Interviewer: The target is an N-acetyltransferase from Butyricimonas, and its sequence is: MAYLYKVESIDDFEDYLKIKSDPTAIQWSGFATAPDPVKLKRHFQHLLDDCFPKGDVLVYLKDEQTGDLMGYDLMTKIDDETIESSGHSILSAHQGKGLGTILFSLLVPFARNLGYKKFTGWISENNIGSIKNVERNGFVKTSESRVVRLEAMDRVDVFYKYECIL
The starting binder is a nanobody, numbered straight along its chain: QVQLVESGGGLVQVGGSLRLSCVVSGSIDDLDRIGWYRQAPGKRREMVADIIGRGILIYAGSVKGRFTISRDNAKKTSYLQMNNVKPEDTGVYYCRLLDDATYWGQGTQVTVSS

This is the structural model for those sequences.
Amino acid sequence: MAYLYKVESIDDFEDYLKIKSDPTAIQWSGFATAPDPVKLKRHFQHLLDDCFPKGDVLVYLKDEQTGDLMGYDLMTKIDDETIESSGHSILSAHQGKGLGTILFSLLVPFARNLGYKKFTGWISENNIGSIKNVERNGFVKTSESRVVRLEAMDRVDVFYKYECIL
Amino acid sequence: QVQLVESGGGLVQVGGSLRLSCVVSGSIDDLDRIGWYRQAPGKRREMVADIIGRGILIYAGSVKGRFTISRDNAKKTSYLQMNNVKPEDTGVYYCRLLDDATYWGQGTQVTVSS
């Protein structure tokens, strides 16, 4: 069993550092190494002081039995009706267990309980697993897209916006 | 104290080109998360192009193939090359840097005329 933990204070930083130092997060950061903890803590303080009061929310996915940190989602307020999953991952040690689907099954009612009418996210057209996971949770593909260019590999990927009416 | 100053905005004809510049001054760690946003009258500010790290470039689908983001770390400057502009590209263009906090420029107006 898993639950969402809402981040509220600087005491929650050590888990944020674990997330951002995880191999999965490092791969998507475009860097070869874990982030500088001092710089990361300043960014975390900025989230607490400036972003959360404006409506952004950071949640950790935790195991109910062990308390283990398994993943996260950063939710960004887009407007009074819309909140967006702007970054999430399942920690590498916990992958392959269907936790991505579980995460969104918890996030949808969480976003609804915050009072939003729409919950959105961006998914690569090539990430079939993530597409199926969010579709099972009531998301539908929109026509909005983003083009992601991986310059070092001369590759292009297309992300589409998915939305769930709450 | 960090400041972002955009320049290069102005009037441009449909199908034309314009290059925007964002000069960053002050004490920053890097330009690893620098990007361009725009806001048309009566609309929310939207992402146009963004750089993540040293090799990931993200573009809104509406500017695909027309806009190119780049940066020059030595000059602490980001560029947005706007080609084949459309009336829908009209708006105030803002530079954004994400470092230890989020920093925004004052914006530069781009007006696309028919």
């Amino acid at each position: 069993m898993a639950y969402l933990y809402k981040v509220e204070s600087i005491d929650d930083f050590e888990d944020y550092l674990k997330i951002k130092s995880d191999p999965t997060a490092i791969q998507w950061s475009g860097f070869a190494t874990a982030p500088d903890p001092v710089k990361l803590k300043r960014h975390f303080q900025h989230l607490l002081d400036d972003c959360f009061p404006k409506g952004d929310v950071l949640v950790y996915l935790k195991d109910e039995q062990t308390g283990d940190l398994m993943g996260y989602d950063l939710m960004t307020k887009i407007d009074d009706e819309t909140i967006e999953s702007s970054g999430h991952s399942i920690l590498s040690a916990h992958q392959g267990k269907g936790l991505g689907t579980i995460l969104f099954s918890l996030l949808v009612p969480f976003a609804r309980n915050l009072g939003y009418k729409k919950f959105t996210g961006w998914i690569s057209e090539n990430n079939i697993g993530s597409i199926k996971n969010v579709e099972r949770n009531g998301f539908v593909k929109t026509s909005e897209s983003r083009v992601v260019r991986l310059e070092a590999m001369d590759r292009v990927d297309v992300f589409y916006k998915y939305e769930c009416i709450l | 104290q960090v400041q972002l100053v955009e320049s290069g905005g102005g009037l441009v004809q449909v199908g034309g080109s314009l290059r925007l510049s964002c000069v960053v001054s002050g004490s920053i760690d890097d330009l690893d998360r620098i990007g361009w946003y725009r806001q048309a009258p009566g609309k929310r500010r939207e992402m146009v192009a963004d750089i993540i790290g040293r090799g990931i470039l993200i573009y809104a689908g509406s500017v695909k193939g027309r806009f190119t983001i780049s940066r020059d770390n030595a000059k602490k400057t980001s560029y947005l090359q706007m080609n084949n502009v459309k009336p829908e590209d009209t708006g105030v263009y803002y530079c954004r840097l994400l470092d230890d906090a989020t920093y925004w420029g004052q914006g530069t107006q781009v007006t696309v005329s028919s």
Structures and outcomes here, including every effect on binding, come from computational prediction, not from laboratory measurement. The first round makes two swaps in the second binding loop, CDR2: glutamate in place of Ile52 and asparagine in place of Gly55. What happens?

Designer: The pair comes out far behind in the prediction, so the starting design remains the best design so far. Before the swaps, the binder's Ile52 lightly touches the target's Ser29, while Gly55 forms a backbone-to-backbone hydrogen bond with the target's Glu151. Afterwards the model finds no placement it trusts. One inference is that a charge suits position 52 poorly, but the round can't separate the two swaps.

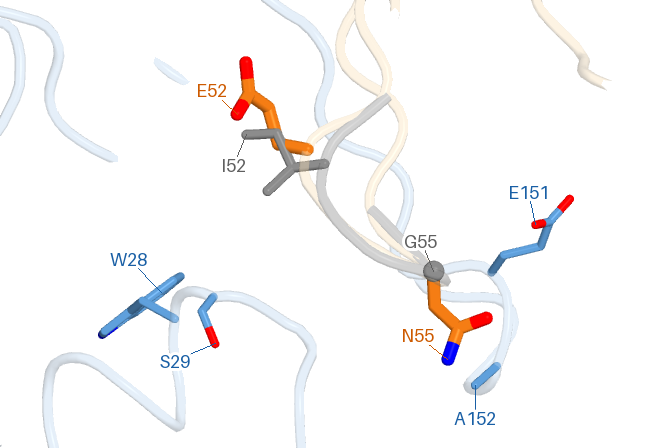
Glutamate in place of Ile52 and asparagine in place of Gly55, laid onto the earlier pose near the target's Trp28, Ser29, Glu151 and Ala152; the old side chains are gray, the new ones orange and the target's residues blue. The close-ups each come from a single predicted structure, whose polar contacts are dashed; a bond that most other predictions lack is treated as absent in the text.

Interviewer: Next is a single swap in the first loop, CDR1: glycine in place of Asp29. Does it matter?

Designer: Hardly: the prediction puts it level with the best design so far, which stays unchanged. Asp29 makes only slight contact with the target's Lys39, and Gly29 makes none that lasts. Elsewhere, the binder's Asp30 loses its salt bridge with Lys39 and Leu98 leaves the target's His43. In exchange, the binder's Arg44 pairs with the target's Asp79, and Arg54 gains a backbone hydrogen bond with the target's Gly30. Perhaps these gains and losses offset each other.

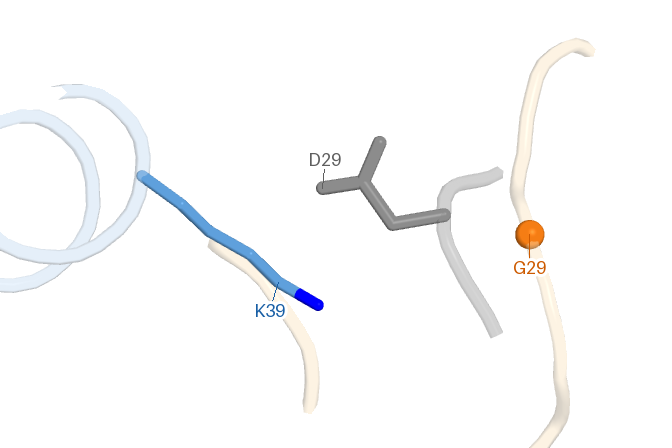
Glycine in place of Asp29, with the target's Lys39.

Interviewer: This round pairs serine in place of Ile52, in CDR2, with glutamate in place of Asp99, in the third loop, CDR3. How does it fare?

Designer: It comes out behind, and the best design so far stands. Ile52's light touch on the target's Ser29 disappears, as does Asp99's salt bridge with the target's Lys39. The whole pose shifts: the binder's Asp32 now pairs with Lys39, Arg44 pairs with the target's Glu144, and Arg54 rests on the target's Phe31, while Thr102 gives up its hydrogen bond to the target's His46. Glutamate keeps the negative charge but is longer than aspartate, so size may matter at 99. The shared result leaves that unproven.

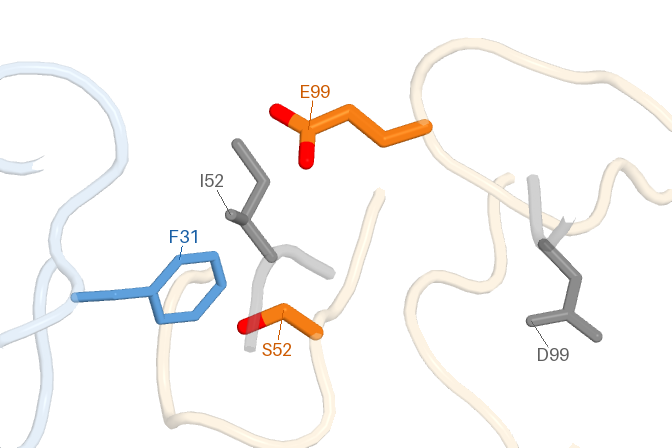
Serine in place of Ile52 and glutamate in place of Asp99, with the old binder laid onto the new pose and the target's Phe31 shown.

Interviewer: Now isoleucine in place of Gly53, in CDR2, along with glutamine in place of Asp100, in CDR3. What does the model say?

Designer: The predicted effect is strongly negative, and nothing is carried forward. Gly53 sits lightly by the target's Ser29 and Phe31, and Asp100 lies against the target's Arg42. With both swaps, the model can't settle on a reliable pose. Glutamine lacks the negative charge that could complement Arg42, which may contribute, but the bulkier residue at 53 could equally be responsible.

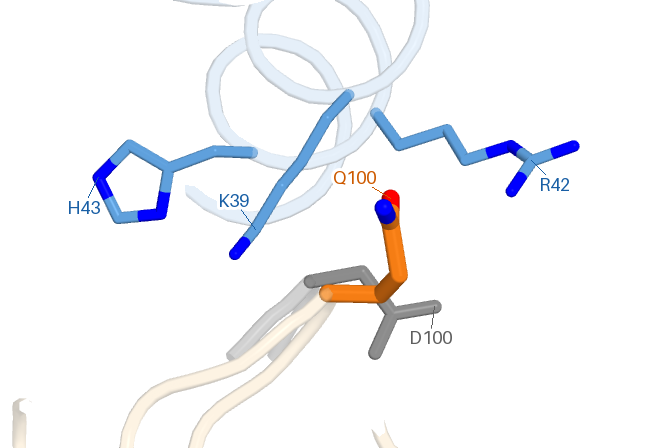
Glutamine in place of Asp100, laid onto the earlier pose, with the target's Lys39, Arg42 and His43.

Interviewer: Back to CDR1, with proline in place of Asp32. Where does that land?

Designer: Ahead in the prediction, so this becomes the best design so far. Asp32 packs against the target's Phe31; Pro32 only grazes Phe31 and Lys39. The clearer gains lie elsewhere: the binder's Arg44 pairs with the target's Asp79, Arg54 forms a backbone hydrogen bond with Gly30, and Asp100 makes a salt bridge with Arg42. The benefit probably comes through those contacts more than through proline's own.

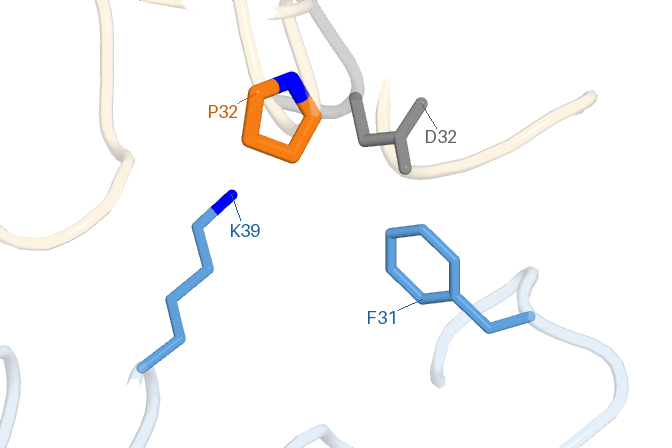
Proline in place of Asp32, with the target's Phe31 and Lys39.

Interviewer: With Pro32 kept, the next swap is histidine in place of Asp100, in CDR3. Is the effect positive or negative?

Designer: Negative, and by a large margin; the best design so far keeps Asp100. His100 gathers plenty of contacts, with a backbone hydrogen bond to the target's Tyr16 and packing against Lys20, Phe31, Pro35, Leu40 and His43. It loses the salt bridge with Arg42, though, and histidine can't supply the negative charge that bond needs. Other changes include the loss of Arg54's bond with Gly30 and of Thr102's with His46. More contacts evidently don't guarantee a better prediction.

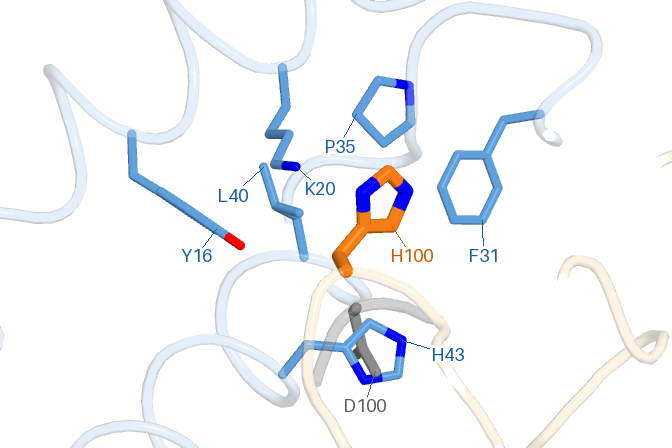
Histidine in place of Asp100, with the old binder laid onto the new pose and the target's Tyr16, Lys20, Phe31, Pro35, Leu40 and His43 shown.

Interviewer: Then tryptophan in place of Leu98, also in CDR3. What does the larger ring do?

Designer: In the prediction the two designs come out level, so Leu98 stays. Leucine makes slight contact with the target's His43, whereas Trp98 packs on both Phe31 and His43, as a large aromatic can. Meanwhile the binder's Arg44 trades Asp79 for Glu144, Arg54 loses its bond with Gly30, and Ile56 no longer touches Gly30. Those losses may cancel what the ring gains.

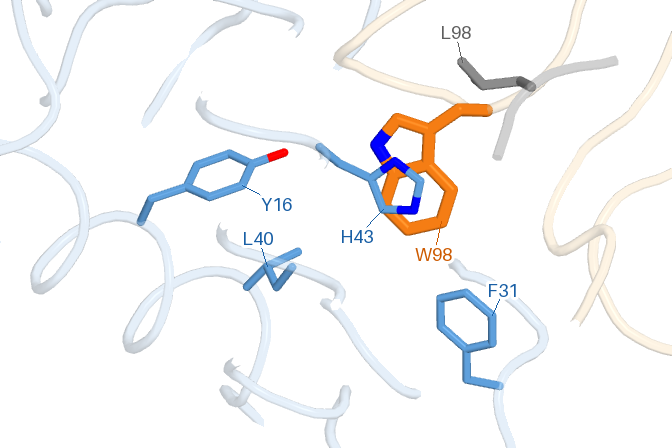
Tryptophan in place of Leu98, with the target's Tyr16, Phe31, Leu40 and His43.

Interviewer: Two aromatics arrive together in this round: tryptophan in place of Arg54, in CDR2, and phenylalanine in place of Asp100, in CDR3. How do they do?

Designer: They come out behind, and neither is kept. Trp54 preserves the backbone bond with the target's Gly30 and adds packing on Phe31. Phe100 still lies against Arg42 and gains a backbone hydrogen bond to His43, but being uncharged it can't keep the salt bridge. That loss is a plausible cause, though the swap at 54 may share the blame.

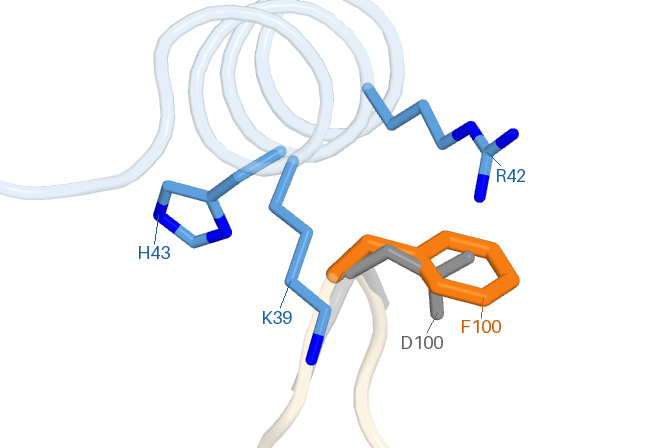
Phenylalanine in place of Asp100, with the target's Lys39, Arg42 and His43.

Interviewer: Next, lysine in place of Ile56, in CDR2, and glutamate in place of Asp100, in CDR3. What is the verdict?

Designer: The predicted effect is positive, and both swaps enter the best design so far. Ile56 packs on the target's Gly30 and Leu150. Lys56 keeps those contacts, adds Val148, and its side chain hydrogen-bonds to the backbone of Trp28. Glu100 retains the salt bridge with Arg42, packs on Lys39 and Arg42, and gains a backbone hydrogen bond to His43. Keeping a negative charge beside Arg42 likely helps, but the credit belongs to the pair.

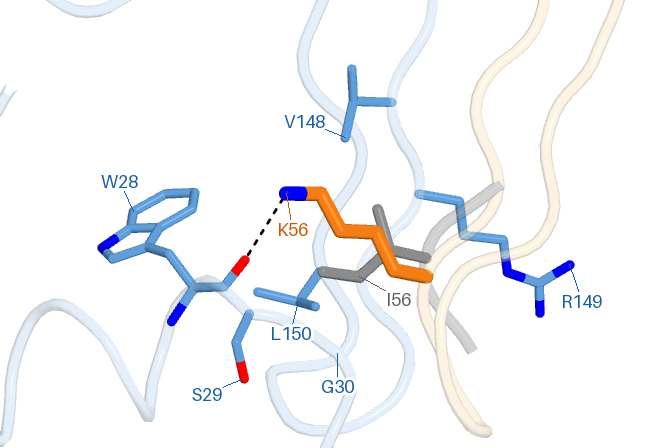
Lysine in place of Ile56, with the target's Trp28, Ser29, Gly30, Val148, Arg149 and Leu150.

Interviewer: Now one swap in CDR2: glutamine in place of Arg54. Does removing that charge change anything?

Designer: Yes, it comes out ahead, and Gln54 joins the best design so far. The contacts don't explain why: the backbone hydrogen bond with the target's Gly30 is there before and after, and no other change is seen.

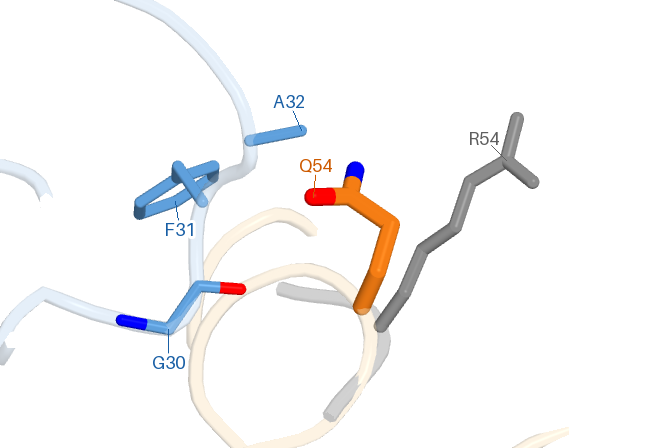
Glutamine in place of Arg54, with the target's Gly30, Phe31 and Ala32.

Interviewer: This round puts lysine in place of Gly55 and isoleucine in place of Lys56, which are neighbors in CDR2. How does that compare?

Designer: It falls behind, leaving the best design so far as it was. Lys55 keeps the backbone bond with the target's Glu151 and packs on that residue too. Ile56 still touches Gly30 and Leu150, but loses Val148 and the hydrogen bond to Trp28's backbone. Isoleucine's side chain is nonpolar and can't make that bond, a likely part of the cost, though lysine at 55 can't be cleared.

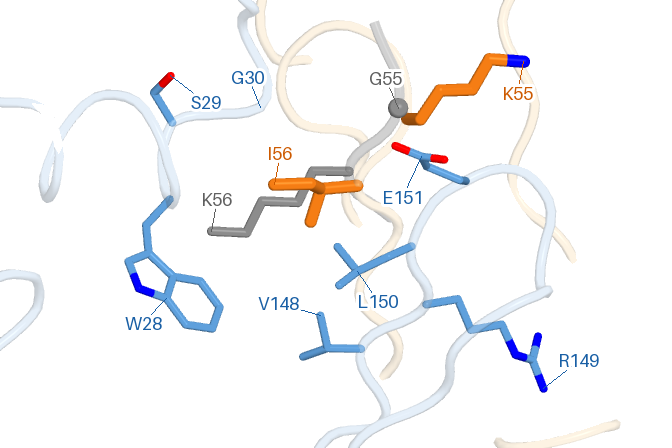
Lysine in place of Gly55 and isoleucine in place of Lys56, with the target's Trp28, Ser29, Gly30, Val148, Arg149, Leu150 and Glu151.

Interviewer: Position 54 again, alone this time: tryptophan in place of Gln54. Any different?

Designer: It drops far behind in the prediction, and Gln54 stays. Glutamine's backbone bond with the target's Gly30 can't be assessed afterwards, because no trustworthy pose emerges. The contacts give no reason; tryptophan's much greater bulk is only a possible one.

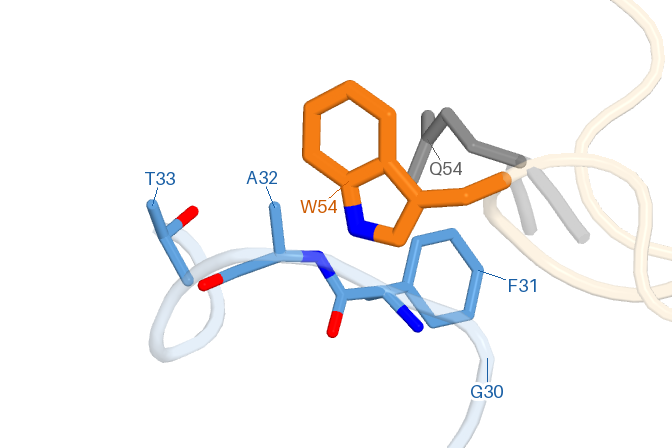
Tryptophan in place of Gln54, laid onto the earlier pose, with the target's Gly30, Phe31, Ala32 and Thr33.

Interviewer: What about methionine in place of Gln54 together with tryptophan in place of Lys56?

Designer: Again far behind, so neither is carried forward. Met54 holds the backbone bond with the target's Gly30 and packs on Ala32. Trp56 covers Trp28, Gly30 and Leu150, yet loses Val148 and lysine's hydrogen bond to the Trp28 backbone. Losing that polar contact may hurt, but the size of the drop isn't explained by the contacts, and the swaps aren't separated.

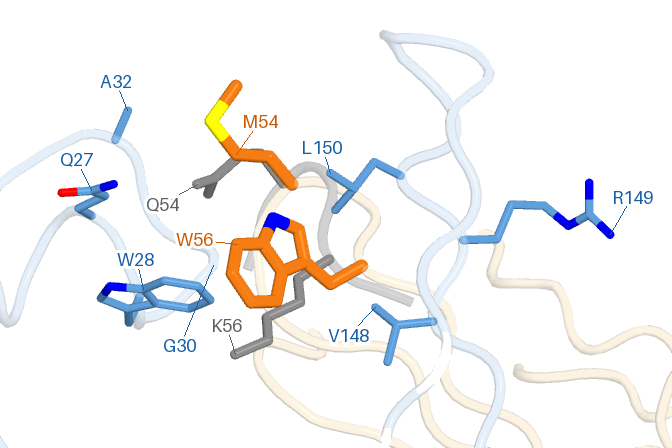
Methionine in place of Gln54 and tryptophan in place of Lys56, with the target's Gln27, Trp28, Gly30, Ala32, Val148, Arg149 and Leu150.

Interviewer: Another CDR2 pair: isoleucine in place of Gln54 and isoleucine in place of Leu57. What does the prediction show?

Designer: A large negative effect, with the best design so far unchanged. Gln54 bonds through its backbone to the target's Gly30; Leu57 does the same with Arg149 and also packs on it. With both isoleucines, the model offers no dependable pose, so the contacts can't say which swap does the damage.

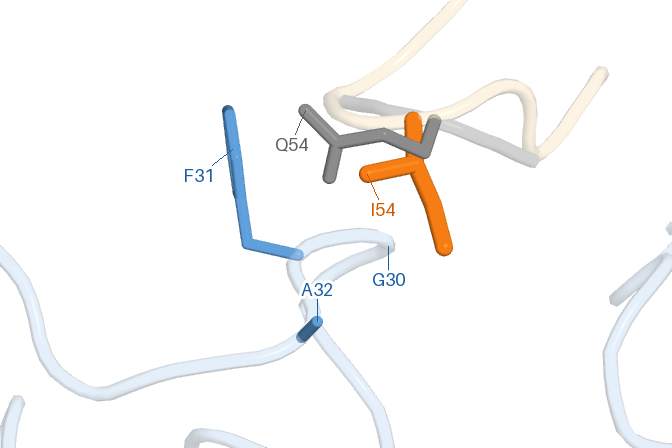
Isoleucine in place of Gln54, laid onto the earlier pose, with the target's Gly30, Phe31 and Ala32.

Interviewer: Now two tryptophans in CDR2, one in place of Leu57 and one in place of Tyr59. Do they help?

Designer: Together they come out ahead, and both enter the best design so far. Trp57 keeps leucine's backbone bond and packing with the target's Arg149. Tyr59 has only a backbone bond with Val147; Trp59 keeps it and adds packing on Val147. The larger aromatic surface probably helps there, but the two swaps share the credit.

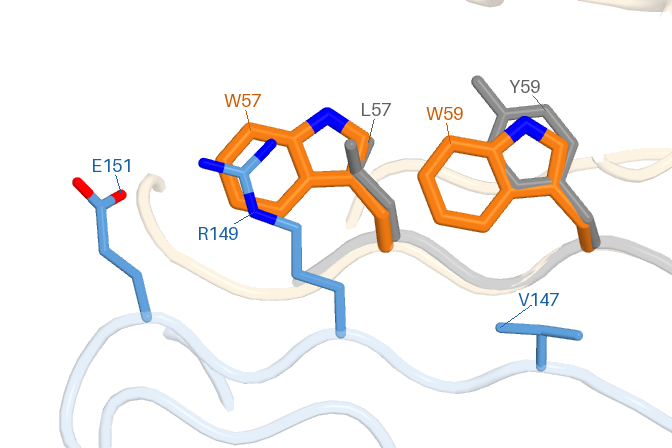
Tryptophan in place of Leu57 and in place of Tyr59, with the target's Val147, Arg149 and Glu151.

Interviewer: Between them sits Ile58. What does valine in its place do?

Designer: Very little: it is predicted to be level, and Ile58 stays. Both side chains pack on the target's Arg146 and Val148, and both are nonpolar and similar in size, which fits the result. The binder's Ile52 does lose its contact with Phe31, without visible cost.

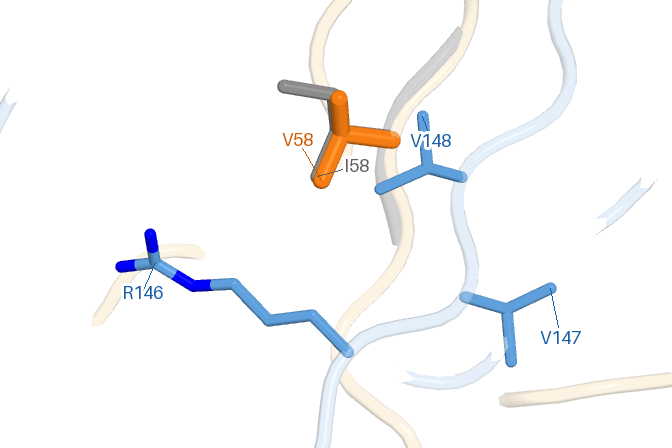
Valine in place of Ile58, with the target's Arg146, Val147 and Val148.

Interviewer: This round restores two starting residues: aspartate in place of Pro32, in CDR1, and isoleucine in place of Lys56, in CDR2. How does that turn out?

Designer: Behind the best design so far, which keeps Pro32 and Lys56. Asp32 packs on the target's Phe31, just as Pro32 does. Ile56 regains Gly30 and keeps Leu150, but loses Val148 and the bond to Trp28's backbone. The binder's Asp30 gains a salt bridge with Lys39, while Trp59 leaves Val147 and Glu100 leaves Lys39. The lost lysine bond is a reasonable suspect, not a proven one.

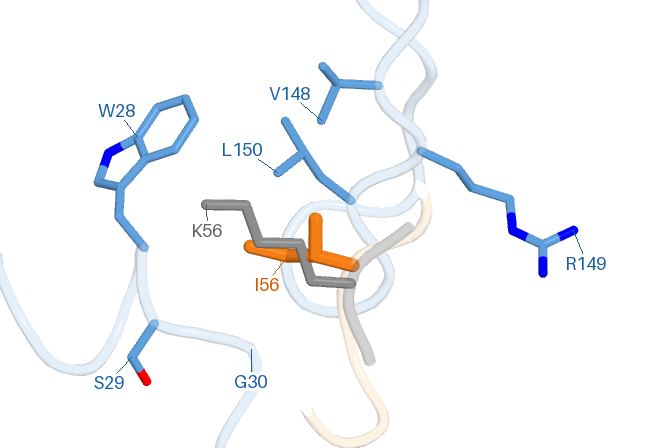
Isoleucine in place of Lys56, with the target's Trp28, Ser29, Gly30, Val148, Arg149 and Leu150.

Interviewer: So which design finishes as the overall best?

Designer: The one carrying Pro32, Gln54, Lys56, Trp57, Trp59 and Glu100, predicted to be far ahead of the start: QVQLVESGGGLVQVGGSLRLSCVVSGSIDDLPRIGWYRQAPGKRREMVADIIGQGKWIWAGSVKGRFTISRDNAKKTSYLQMNNVKPEDTGVYYCRLLDEATYWGQGTQVTVSS

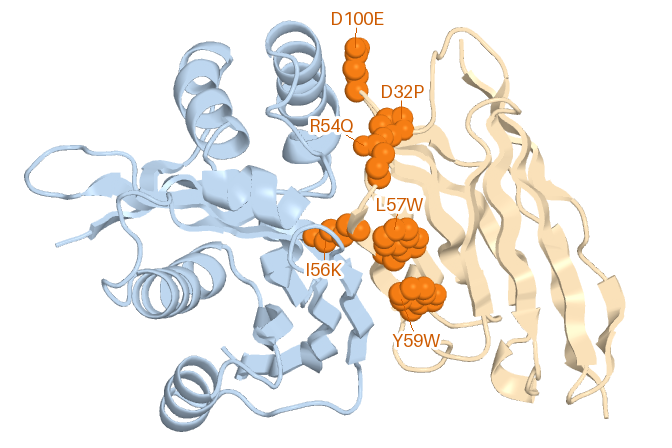
The whole final complex, with the target pale blue, the binder pale orange and the side chains that differ from the start as orange spheres.

Interviewer: What does this target want from a binder?

Designer: The predictions favor a CDR2 that runs along the target by backbone hydrogen bonds, from Gln54 at Gly30 through Gly55 at Glu151 and Trp57 at Arg149 to Trp59 at Val147. Position 54 favors glutamine over arginine; tryptophan fails there alone, while methionine and isoleucine fail only in pairs. Glycine is the safer choice at 55, and probably at 53, though bulkier residues there were tried only alongside other swaps.

Position 56 favors lysine, long and polar enough to reach Trp28's backbone; every round that removes it falls behind, always with a second swap present. Broad aromatics suit 57 and 59 as a pair. Position 58 needs a modest nonpolar side chain, isoleucine or valine, and 52 seems to prefer a nonpolar one too.

In CDR3, position 100 calls for a negative charge facing Arg42. Histidine alone is costly, and glutamine and phenylalanine also fall behind, in pairs. In CDR1, proline beats aspartate at 32, while position 29 is tolerant, as is 98 in CDR3. Above all, avoid judging a swap by its number of contacts: His100 gains many and still falls far behind.